# Tuning a nanobody against a plant E3 ubiquitin transferase

The target, from a flowering-plant RING-type E3 ubiquitin transferase: MQEHAVTALLNLSIRDENKGNIVSSGAVPGIVHVLRTGSMEARENAAATLFSLSVVDEYKVTIGASGAIPPLVLLLNEGTQRGKKDAVTALFNLCIYLGNKGKAFRAGIVPTLMQLLTEPGGGMVDEALALLAILASHPEGRAAIGTAKAVPVLVEFIRLGSPRNKENAAAVLEHLCAGEQHHLSEAKELGIMEPLADLAQNGTDRGKRKAAQLLEQLSRFFEQQQEGSGTGTG

The starting binder, a 113-residue nanobody: QVQLQESGGGLVQAGGSLRLSCAASGNTLSDSGAGWYRQAPGKEREFVAAIILGNTKDYADSVKGRFTISRDNAKNTVYLQMNSLKPEDTAVYYCASSSYIYWGQGTQVTVSS

Predicted starting complex, target first:
């Protein structure tokens, strides 16, 4: 019974004129209840519905306040490939709003995303990197990503990944390095300079900008080490 | 110095399959990433597929569901299985690895309609 209601809401939510009616009718708490407790198919339809609604900025607040983020993170971890895609896409939209980032960190979103980056098969790497780039702008996100030992993973995506994945990996790394300089030292030891030079020349527009920012940070870091060494002993 | 040797290219009709191989001489690929890129005449080299950190796979949108990258650590070889080939897949295919700083000579793939 609840499954059919969520499926109907999903179909209605696709049209923009229906999204406001769905939210104003008070349906979001019921959708979240199905997301927590339904069959896998019903949970995945609930996630798709929340994704559809979450494209509207004001509903990001309502959906987050209704407790959707913990069961979305759980579905991201245990769902089918379809359910994981709907969950990560909903989480991406929800975490554009700053007030939802804290809820996502407490739900364990960063370890879950890092697991997706390192799993065989790799079906979710695009989405995981994009969401990590959103979360890395926040100090709590940077700390969690650093704790997950992300730098080797990010450097490898910058070296060998698709253009979009290079872009997002560079964005995450740029945030990490802006927060703590020891990430710059680690990235340099992993050989990031040539991949970054290539990304700065040949990447997407955003990839080029992030690579240029990282190269600038590395250049200043290297200059400071030379100056410190020269003034210390010559 | 590491040399990468691509092989397995050829002429195939649309809808057909090919399997490309990339063997590394002397060095192991087991802990390194590896990838495939391609360049059609008059175009820039573009990403096809990669194995990140030994096992995580990344694919270009244009090849998802049709191409599969894999690794045989015992043979120190990375493969690209290409199914449902289309004329737009026609290109020279290049292998790269995390420890390799320049491109090999590639292998030609030609898909006729």
């Amino acid at each position: 019974m609840q499954e059919h209601a969520v499926t109907a809401l999903l179909n209605l939510s696709i049209r923009d004129e229906n999204k406001g009616n769905i939210v104003s009718s008070g349906a979001v708490p019921g959708i979240v209840h199905v997301l927590r407790t339904g069959s896998m198919e019903a949970r995945e339809n609930a996630a798709a519905t929340l994704f559809s609604l979450s494209v509207v900025d004001e509903y990001k607040v309502t959906i987050g306040a209704s407790g959707a983020i913990p069961p979305l993170v759980l579905l991201l971890n245990e769902g089918t490939q379809r359910g994981k895609k709907d969950a990560v896409t909903a989480l991406f939209n929800l975490c554009i709003y700053l007030g939802n980032k804290g809820k996502a960190f407490r739900a364990g979103i960063v370890p879950t995303l890092m697991q997706l980056l390192t799993e065989p098969g790799g079906g979710m790497v695009d989405e995981a990197l994009a969401l990590l780039a959103i979360l890395a702008s926040h100090p709590e996100g940077r700390a969690a990503i650093g704790t997950a030992k992300a730098v080797p993973v990010l450097v490898e995506f910058i070296r060998l990944g698709s253009p979009r994945n290079k872009e997002n990996a560079a964005a995450v790394l740029e945030h990490l390095c802006a927060g703590e300089q020891h990430h710059l030292s680690e990235a340099k030891e992993l050989g990031i300079m040539e991949p970054l030079a290539d990304l700065a020349q040949n990447g997407t527009d955003r990839g080029k900008r992030k690579a240029a920012q990282l190269l600038e940070q590395l250049s200043r870091f290297f200059e400071q080490q030379q100056e410190g060494s020269g003034t210390g002993t010559g | 110095q590491v040399q990468l040797q691509e092989s397995g290219g050829g002429l195939v009709q649309a809808g057909g399959s090919l399997r490309l191989s990339c063997a590394a001489s002397g060095n192991t690929l087991s802990d390194s990433g590896a990838g495939w890129y391609r360049q059609a005449p008059g175009k820039e080299r573009e990403f096809v597929a990669a194995i990140i950190l030994g096992n995580t796979k990344d694919y270009a949108d244009s090849v998802k569901g049709r191409f599969t990258i894999s690794r045989d650590n015992a043979k120190n070889t990375v493969y690209l299985q290409m199914n449902s080939l289309k004329p737009e897949d026609t290109a020279v295919y290049y292998c790269a690895s995390s420890s390799y700083i320049y491109w090999g000579q590639g292998t030609q793939v030609t898909v006729s309609s």

Numbering is sequential along each chain, without an antibody scheme; every residue named here above 113 is the target's. The site includes helical residues Leu117, Thr118, Val125, Asp126, Val153, Glu156, Phe157, Leu160 and Asn165, and loops around Gly121 and Ser162. The binder meets it mainly through CDR2 and the neighboring framework. All structures and binding outcomes here are computed rather than measured.

Each variant is built on, and compared with, the current lead, meaning the best design so far.

## 1. Variant I52E/N55V

In CDR2, Ile52 rests against the target's Glu156, Phe157 and Leu160, and Asn55 against Pro120. According to the prediction, I52E/N55V makes the binder far worse at holding the target. No reliable bound arrangement emerges. A carboxylate beside Glu156 and two hydrophobic residues is a plausible cause, although Val55 may contribute.

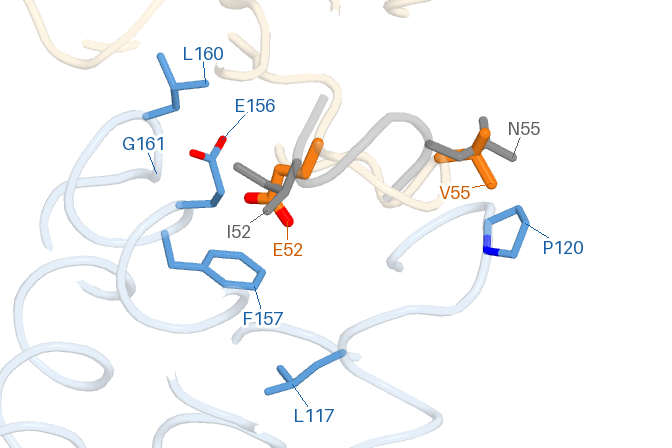
I52E/N55V overlaid on the earlier pose near Pro120, Glu156, Phe157 and Leu160, with old side chains gray, new ones orange and target residues blue. Throughout, dashed lines are the polar contacts of just the one model drawn; the text follows the consensus of the predictions, so the two can differ.

## 2. Variant S30A/K57L

Ser30 in CDR1 makes no steady contact, while Lys57 in CDR2 grazes the target's Gly121, Gly122 and Val125. The pair leaves the modelled complex about as stable as before and is not kept. Ala30 stays clear, and Leu57 brushes the same residues plus Pro120, so the interface changes little.

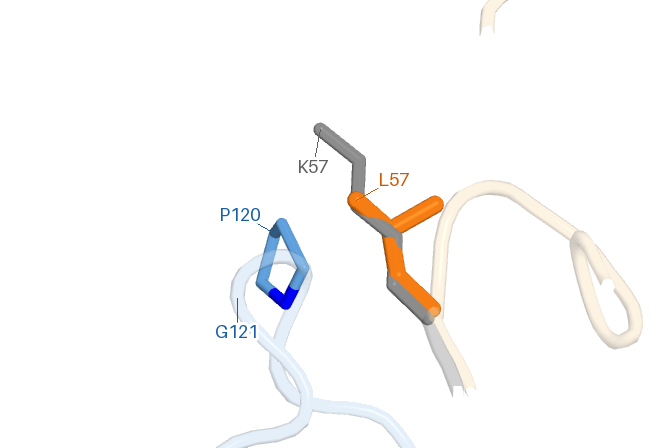
K57L beside the target's Pro120 and Gly121.

## 3. Variant A50N

Ala50 in CDR2 sits against the target's Leu160. A50N behaves in the model as a severely compromised binder, with no dependable placement. Asparagine is larger and polar, and probably finds neither room nor hydrogen-bond partners against leucine.

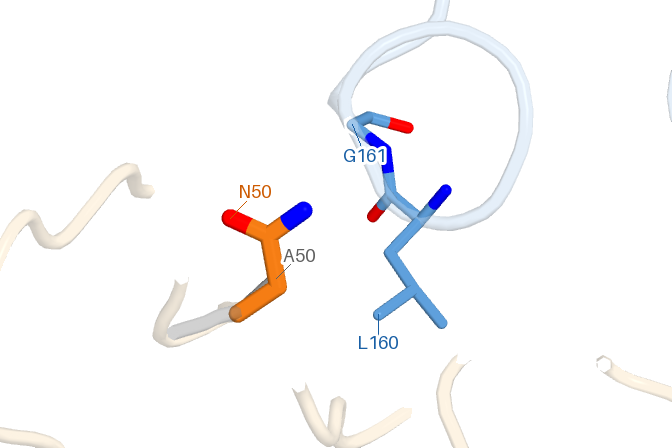
A50N overlaid on the earlier pose, with the target's Leu160 and Gly161.

## 4. Variant N55R/T56D

Asn55 touches the target's Pro120, while Thr56 lies against Thr118 and hydrogen-bonds to the backbone of Leu117 and Thr118. Introduce N55R/T56D and the result is a steep decline in predicted binding. The binder's position becomes uncertain. Aspartate may be costly to bury near backbone carbonyls, or arginine may crowd the loop.

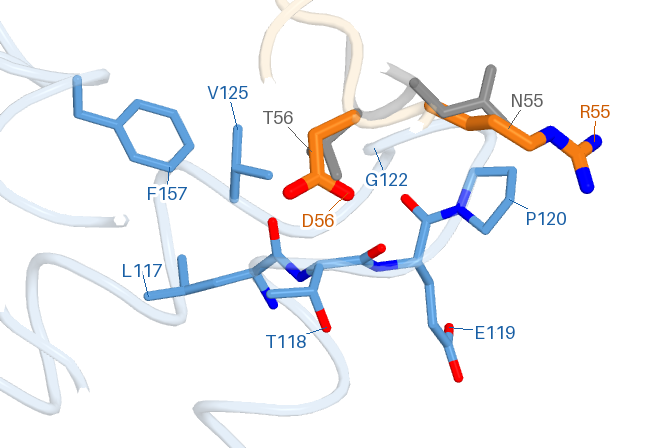
N55R/T56D overlaid on the earlier pose, near the target's Leu117, Thr118 and Pro120.

## 5. Variant I52V

This swap trims one carbon from the side chain touching the target's Glu156, Phe157 and Leu160. Modelling suggests that the binder roughly retains its affinity. Val52 reaches the same residues, which may explain the tolerance, though framework Tyr37 loses its hydrogen bond to the Leu160 backbone. The lead keeps isoleucine.

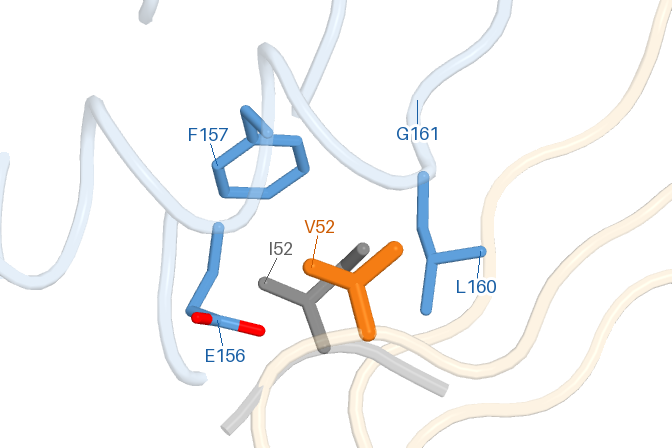
I52V beside the target's Glu156, Phe157 and Leu160.

## 6. Variant I52L/S98D

Ile52 changes its branching, and Ser98 in CDR3, which hydrogen-bonds to the target's Glu156, becomes acidic. The variant's predicted affinity is lower than the current lead's, and no trustworthy complex is obtained. Asp98 would be expected to repel Glu156, but leucine may also fit poorly.

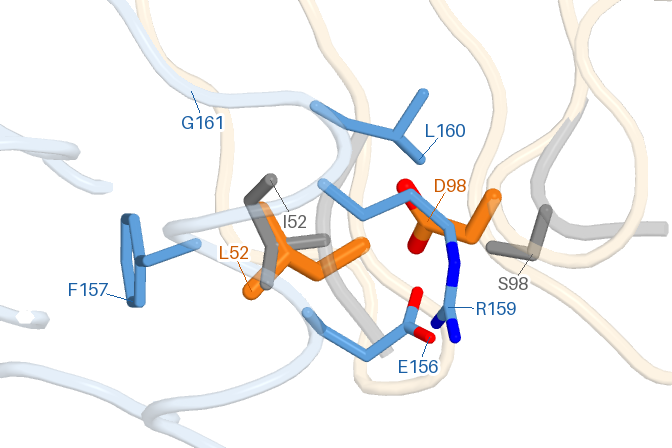
I52L/S98D overlaid on the earlier pose, near the target's Glu156, Arg159 and Leu160.

## 7. Variant D58A

Asp58 in CDR2 hydrogen-bonds to the target's Asn165 and Ser162 backbone, but lies near the like-charged Asp126. The prediction is that D58A greatly weakens the binder's hold. The model cannot place it with confidence. Those hydrogen bonds apparently outweigh any relief from removing the repulsion.

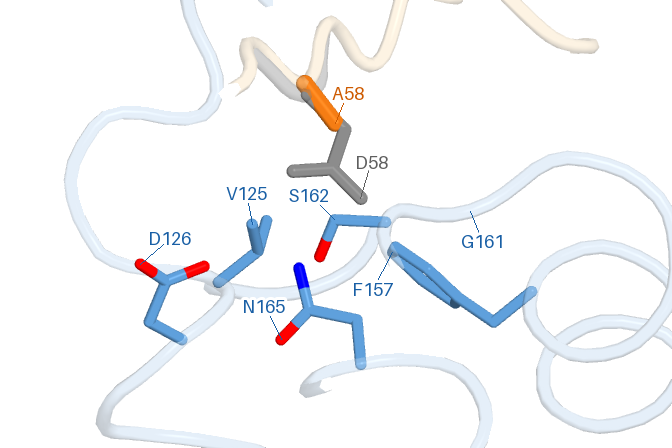
D58A overlaid on the earlier pose, with the target's Asp126, Ser162 and Asn165.

## 8. Variant A34V/L53G

Ala34 in CDR1 grazes the target's Leu160, and Leu53 in CDR2 leans on Val153 and Glu156. The swaps stabilize the computed complex, and this variant becomes the lead. Val34 still only grazes Leu160, while Gly53 keeps just a light touch on Glu156. The contacts do not explain the gain. Glycine may let the loop settle, or valine may brace the binder.

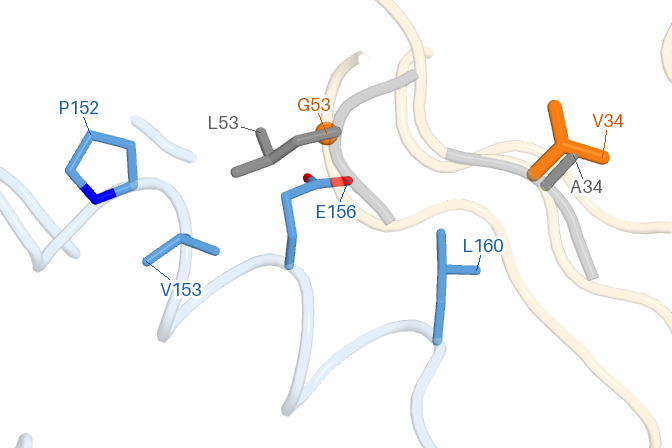
A34V/L53G near the target's Val153, Glu156 and Leu160.

## 9. Variant G33Q

Gly33 in CDR1 lightly touches the target's Glu156 and Leu160. G33Q is predicted to be a much poorer binder, without a well-defined docking position. A glycine this close to the target helix may leave no space for a side chain.

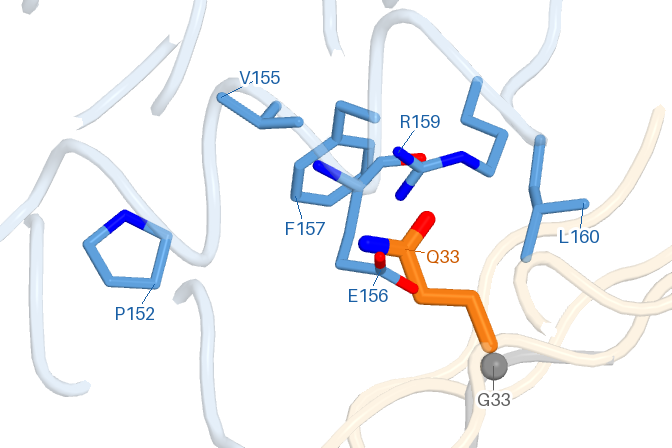
G33Q overlaid on the earlier pose, near the target's Glu156, Arg159 and Leu160.

## 10. Variant K57L

Lys57, skimming the target's Pro120, Gly121, Gly122 and Val125, is now swapped alone. The result is an improvement in predicted binding, and Leu57 joins the lead. It brushes Gly121, Gly122 and Val125, an uncharged surface that may suit leucine better than lysine. Its neutral showing in variant 2 could reflect the accompanying S30A or the earlier background.

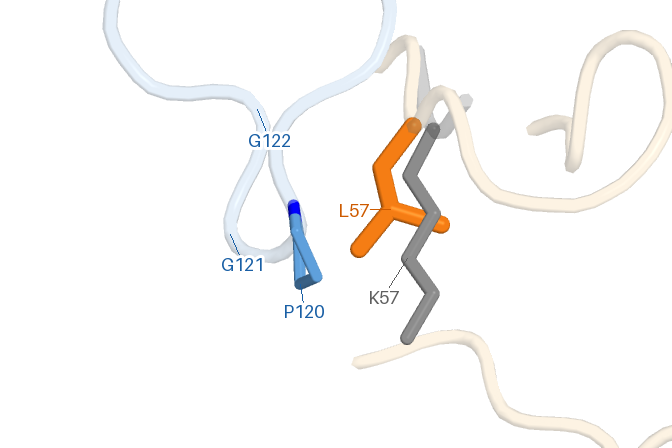
K57L beside the target's Pro120, Gly121 and Gly122.

## 11. Variant G53Y/L57R

Gly53 grazes the target's Glu156, and Leu57 the Gly121 loop and Val125. Modelling suggests that the binder loses much of its affinity with G53Y/L57R. Tyr53 presses on Val153, while Arg57 makes only glancing contacts. The swaps restore bulk at 53 and positive charge at 57, and either could be responsible.

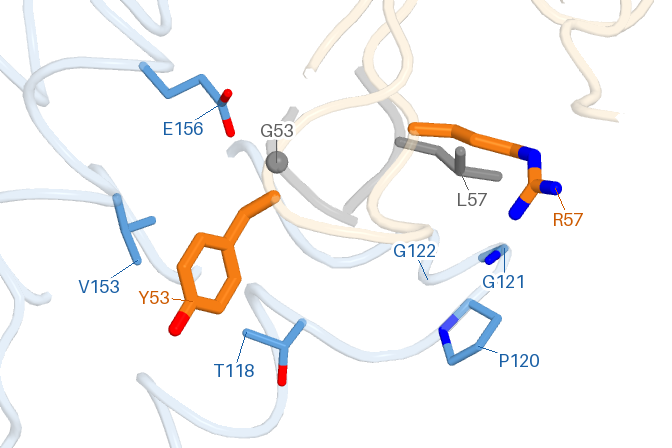
G53Y/L57R near the target's Gly121, Val153 and Glu156.

## 12. Variant G35I/D58Q

Gly35 in CDR1 just reaches the target's Leu160. Asp58 hydrogen-bonds to Ser162 and Asn165 and lies against Phe157. Computed affinity falls far below the current lead's, and the binding mode is unresolved. Isoleucine may crowd Leu160, and the longer glutamine may misplace the hydrogen bonds.

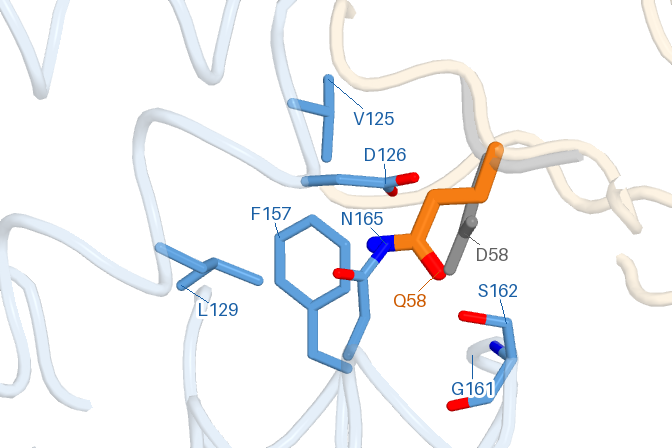
D58Q overlaid on the earlier pose, with the target's Phe157, Ser162 and Asn165.

## 13. Variant T56I

In the current lead, Thr56 contacts the target's Leu117 and hydrogen-bonds to its backbone. According to the prediction, T56I makes the binder better at holding the target, so it is carried forward. Ile56 gives up that bond but nestles against Leu117 and Phe157, suggesting that hydrophobic contact is worth more here.

Elsewhere, the backbones of Gly33 and Gly53 gain hydrogen bonds to the target's Glu156, and Tyr37 settles against Leu160. Phe47 loses contact with Pro163, and Asp58 packs less closely against Asn165.

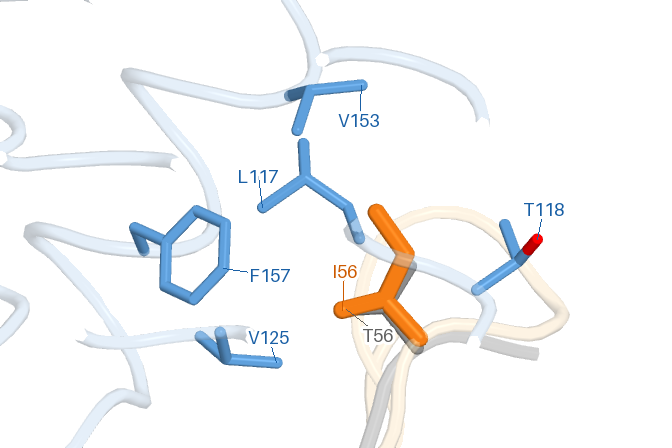
T56I among the target's Leu117, Thr118, Val125, Val153 and Phe157.

## 14. Variant I52V

Ile52, now against the target's Glu156 and Phe157, is shortened again. The swap strongly destabilizes the predicted complex. Val52 touches the same residues, and the binder's Ile101 gains contact with Glu194, so the contacts offer no clear explanation. A swap tolerated in variant 5 evidently depends on the surrounding sequence.

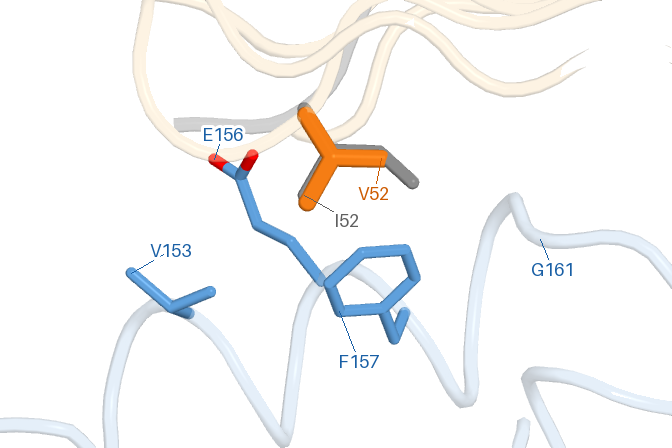
I52V near the target's Val153, Glu156 and Phe157.

## 15. Variant G35Y

Gly35, at the edge of the target's Leu160, receives an aromatic ring. G35Y behaves computationally as a badly weakened binder and finds no convincing fit. Together with variant 12, this suggests there is little room at position 35.

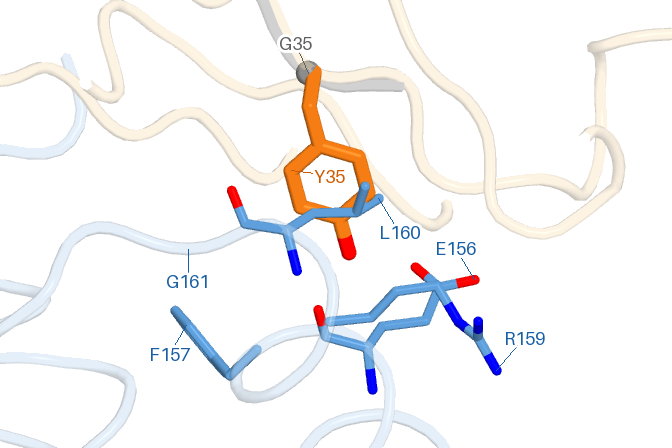
G35Y overlaid on the earlier pose, near the target's Arg159, Leu160 and Gly161.

## 16. Variant S99A/I101P

Neither Ser99 nor Ile101, both in CDR3, steadily contacts the target. Introduce S99A/I101P and predicted binding improves, making this the lead. The new residues also stay clear, but Ile56 gains contact with the target's Val125 and Val153. Asp58 packs against Asn165 again, while Ser98 packs less against Glu156. The effect is probably indirect, perhaps through loop shape, and cannot be assigned to either swap.

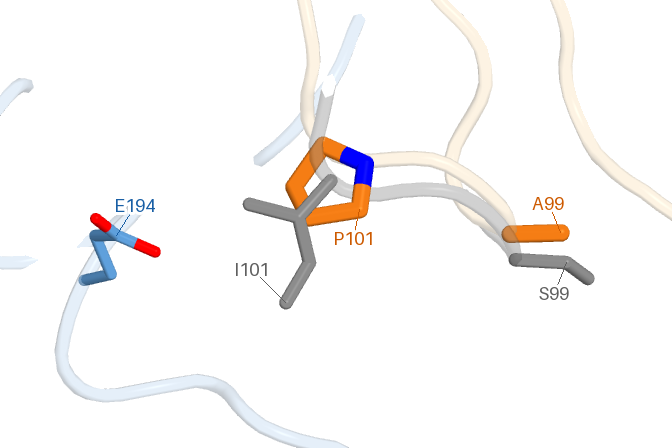
S99A/I101P, with the target's Glu194.

## The resulting design

Variant 16 is the best overall, carrying A34V/L53G/T56I/K57L/S99A/I101P. It is predicted to bind far better than the starting design, with a confidently modelled interface.

Its sequence: QVQLQESGGGLVQAGGSLRLSCAASGNTLSDSGVGWYRQAPGKEREFVAAIIGGNILDYADSVKGRFTISRDNAKNTVYLQMNSLKPEDTAVYYCASSAYPYWGQGTQVTVSS

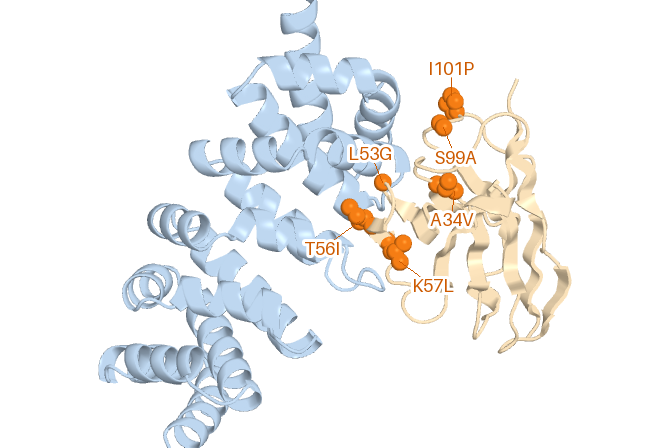
The final complex, with the target pale blue, the binder pale orange and side chains that differ from the start as orange spheres.

## What this target wants

The predictions favor hydrophobic side chains of the right size in CDR2. Ile56 meets the target's Leu117, Val125, Val153 and Phe157, Ile52 covers Phe157 and Leu160, and the small Ala50 abuts Leu160. Leu57 suits the Gly121 loop in this background. From the framework, Tyr37 holds Leu160 and Phe47 covers Gly161 to Pro163, though neither was varied.

The favored polar contacts are Asp58 with the target's Ser162 and Asn165, and Ser98 and the backbones of Gly33 and Gly53 with Glu156. The binder's Lys64, also unvaried, forms a salt bridge with Asp126.

The models argue against enlarging Gly33, Gly35 or Ala50, removing Asp58, or shortening Ile52 in the refined interface. On the weaker evidence of paired swaps, they also disfavor acidic residues at 52, 56 and 98, bulk at 53 and arginine at 57.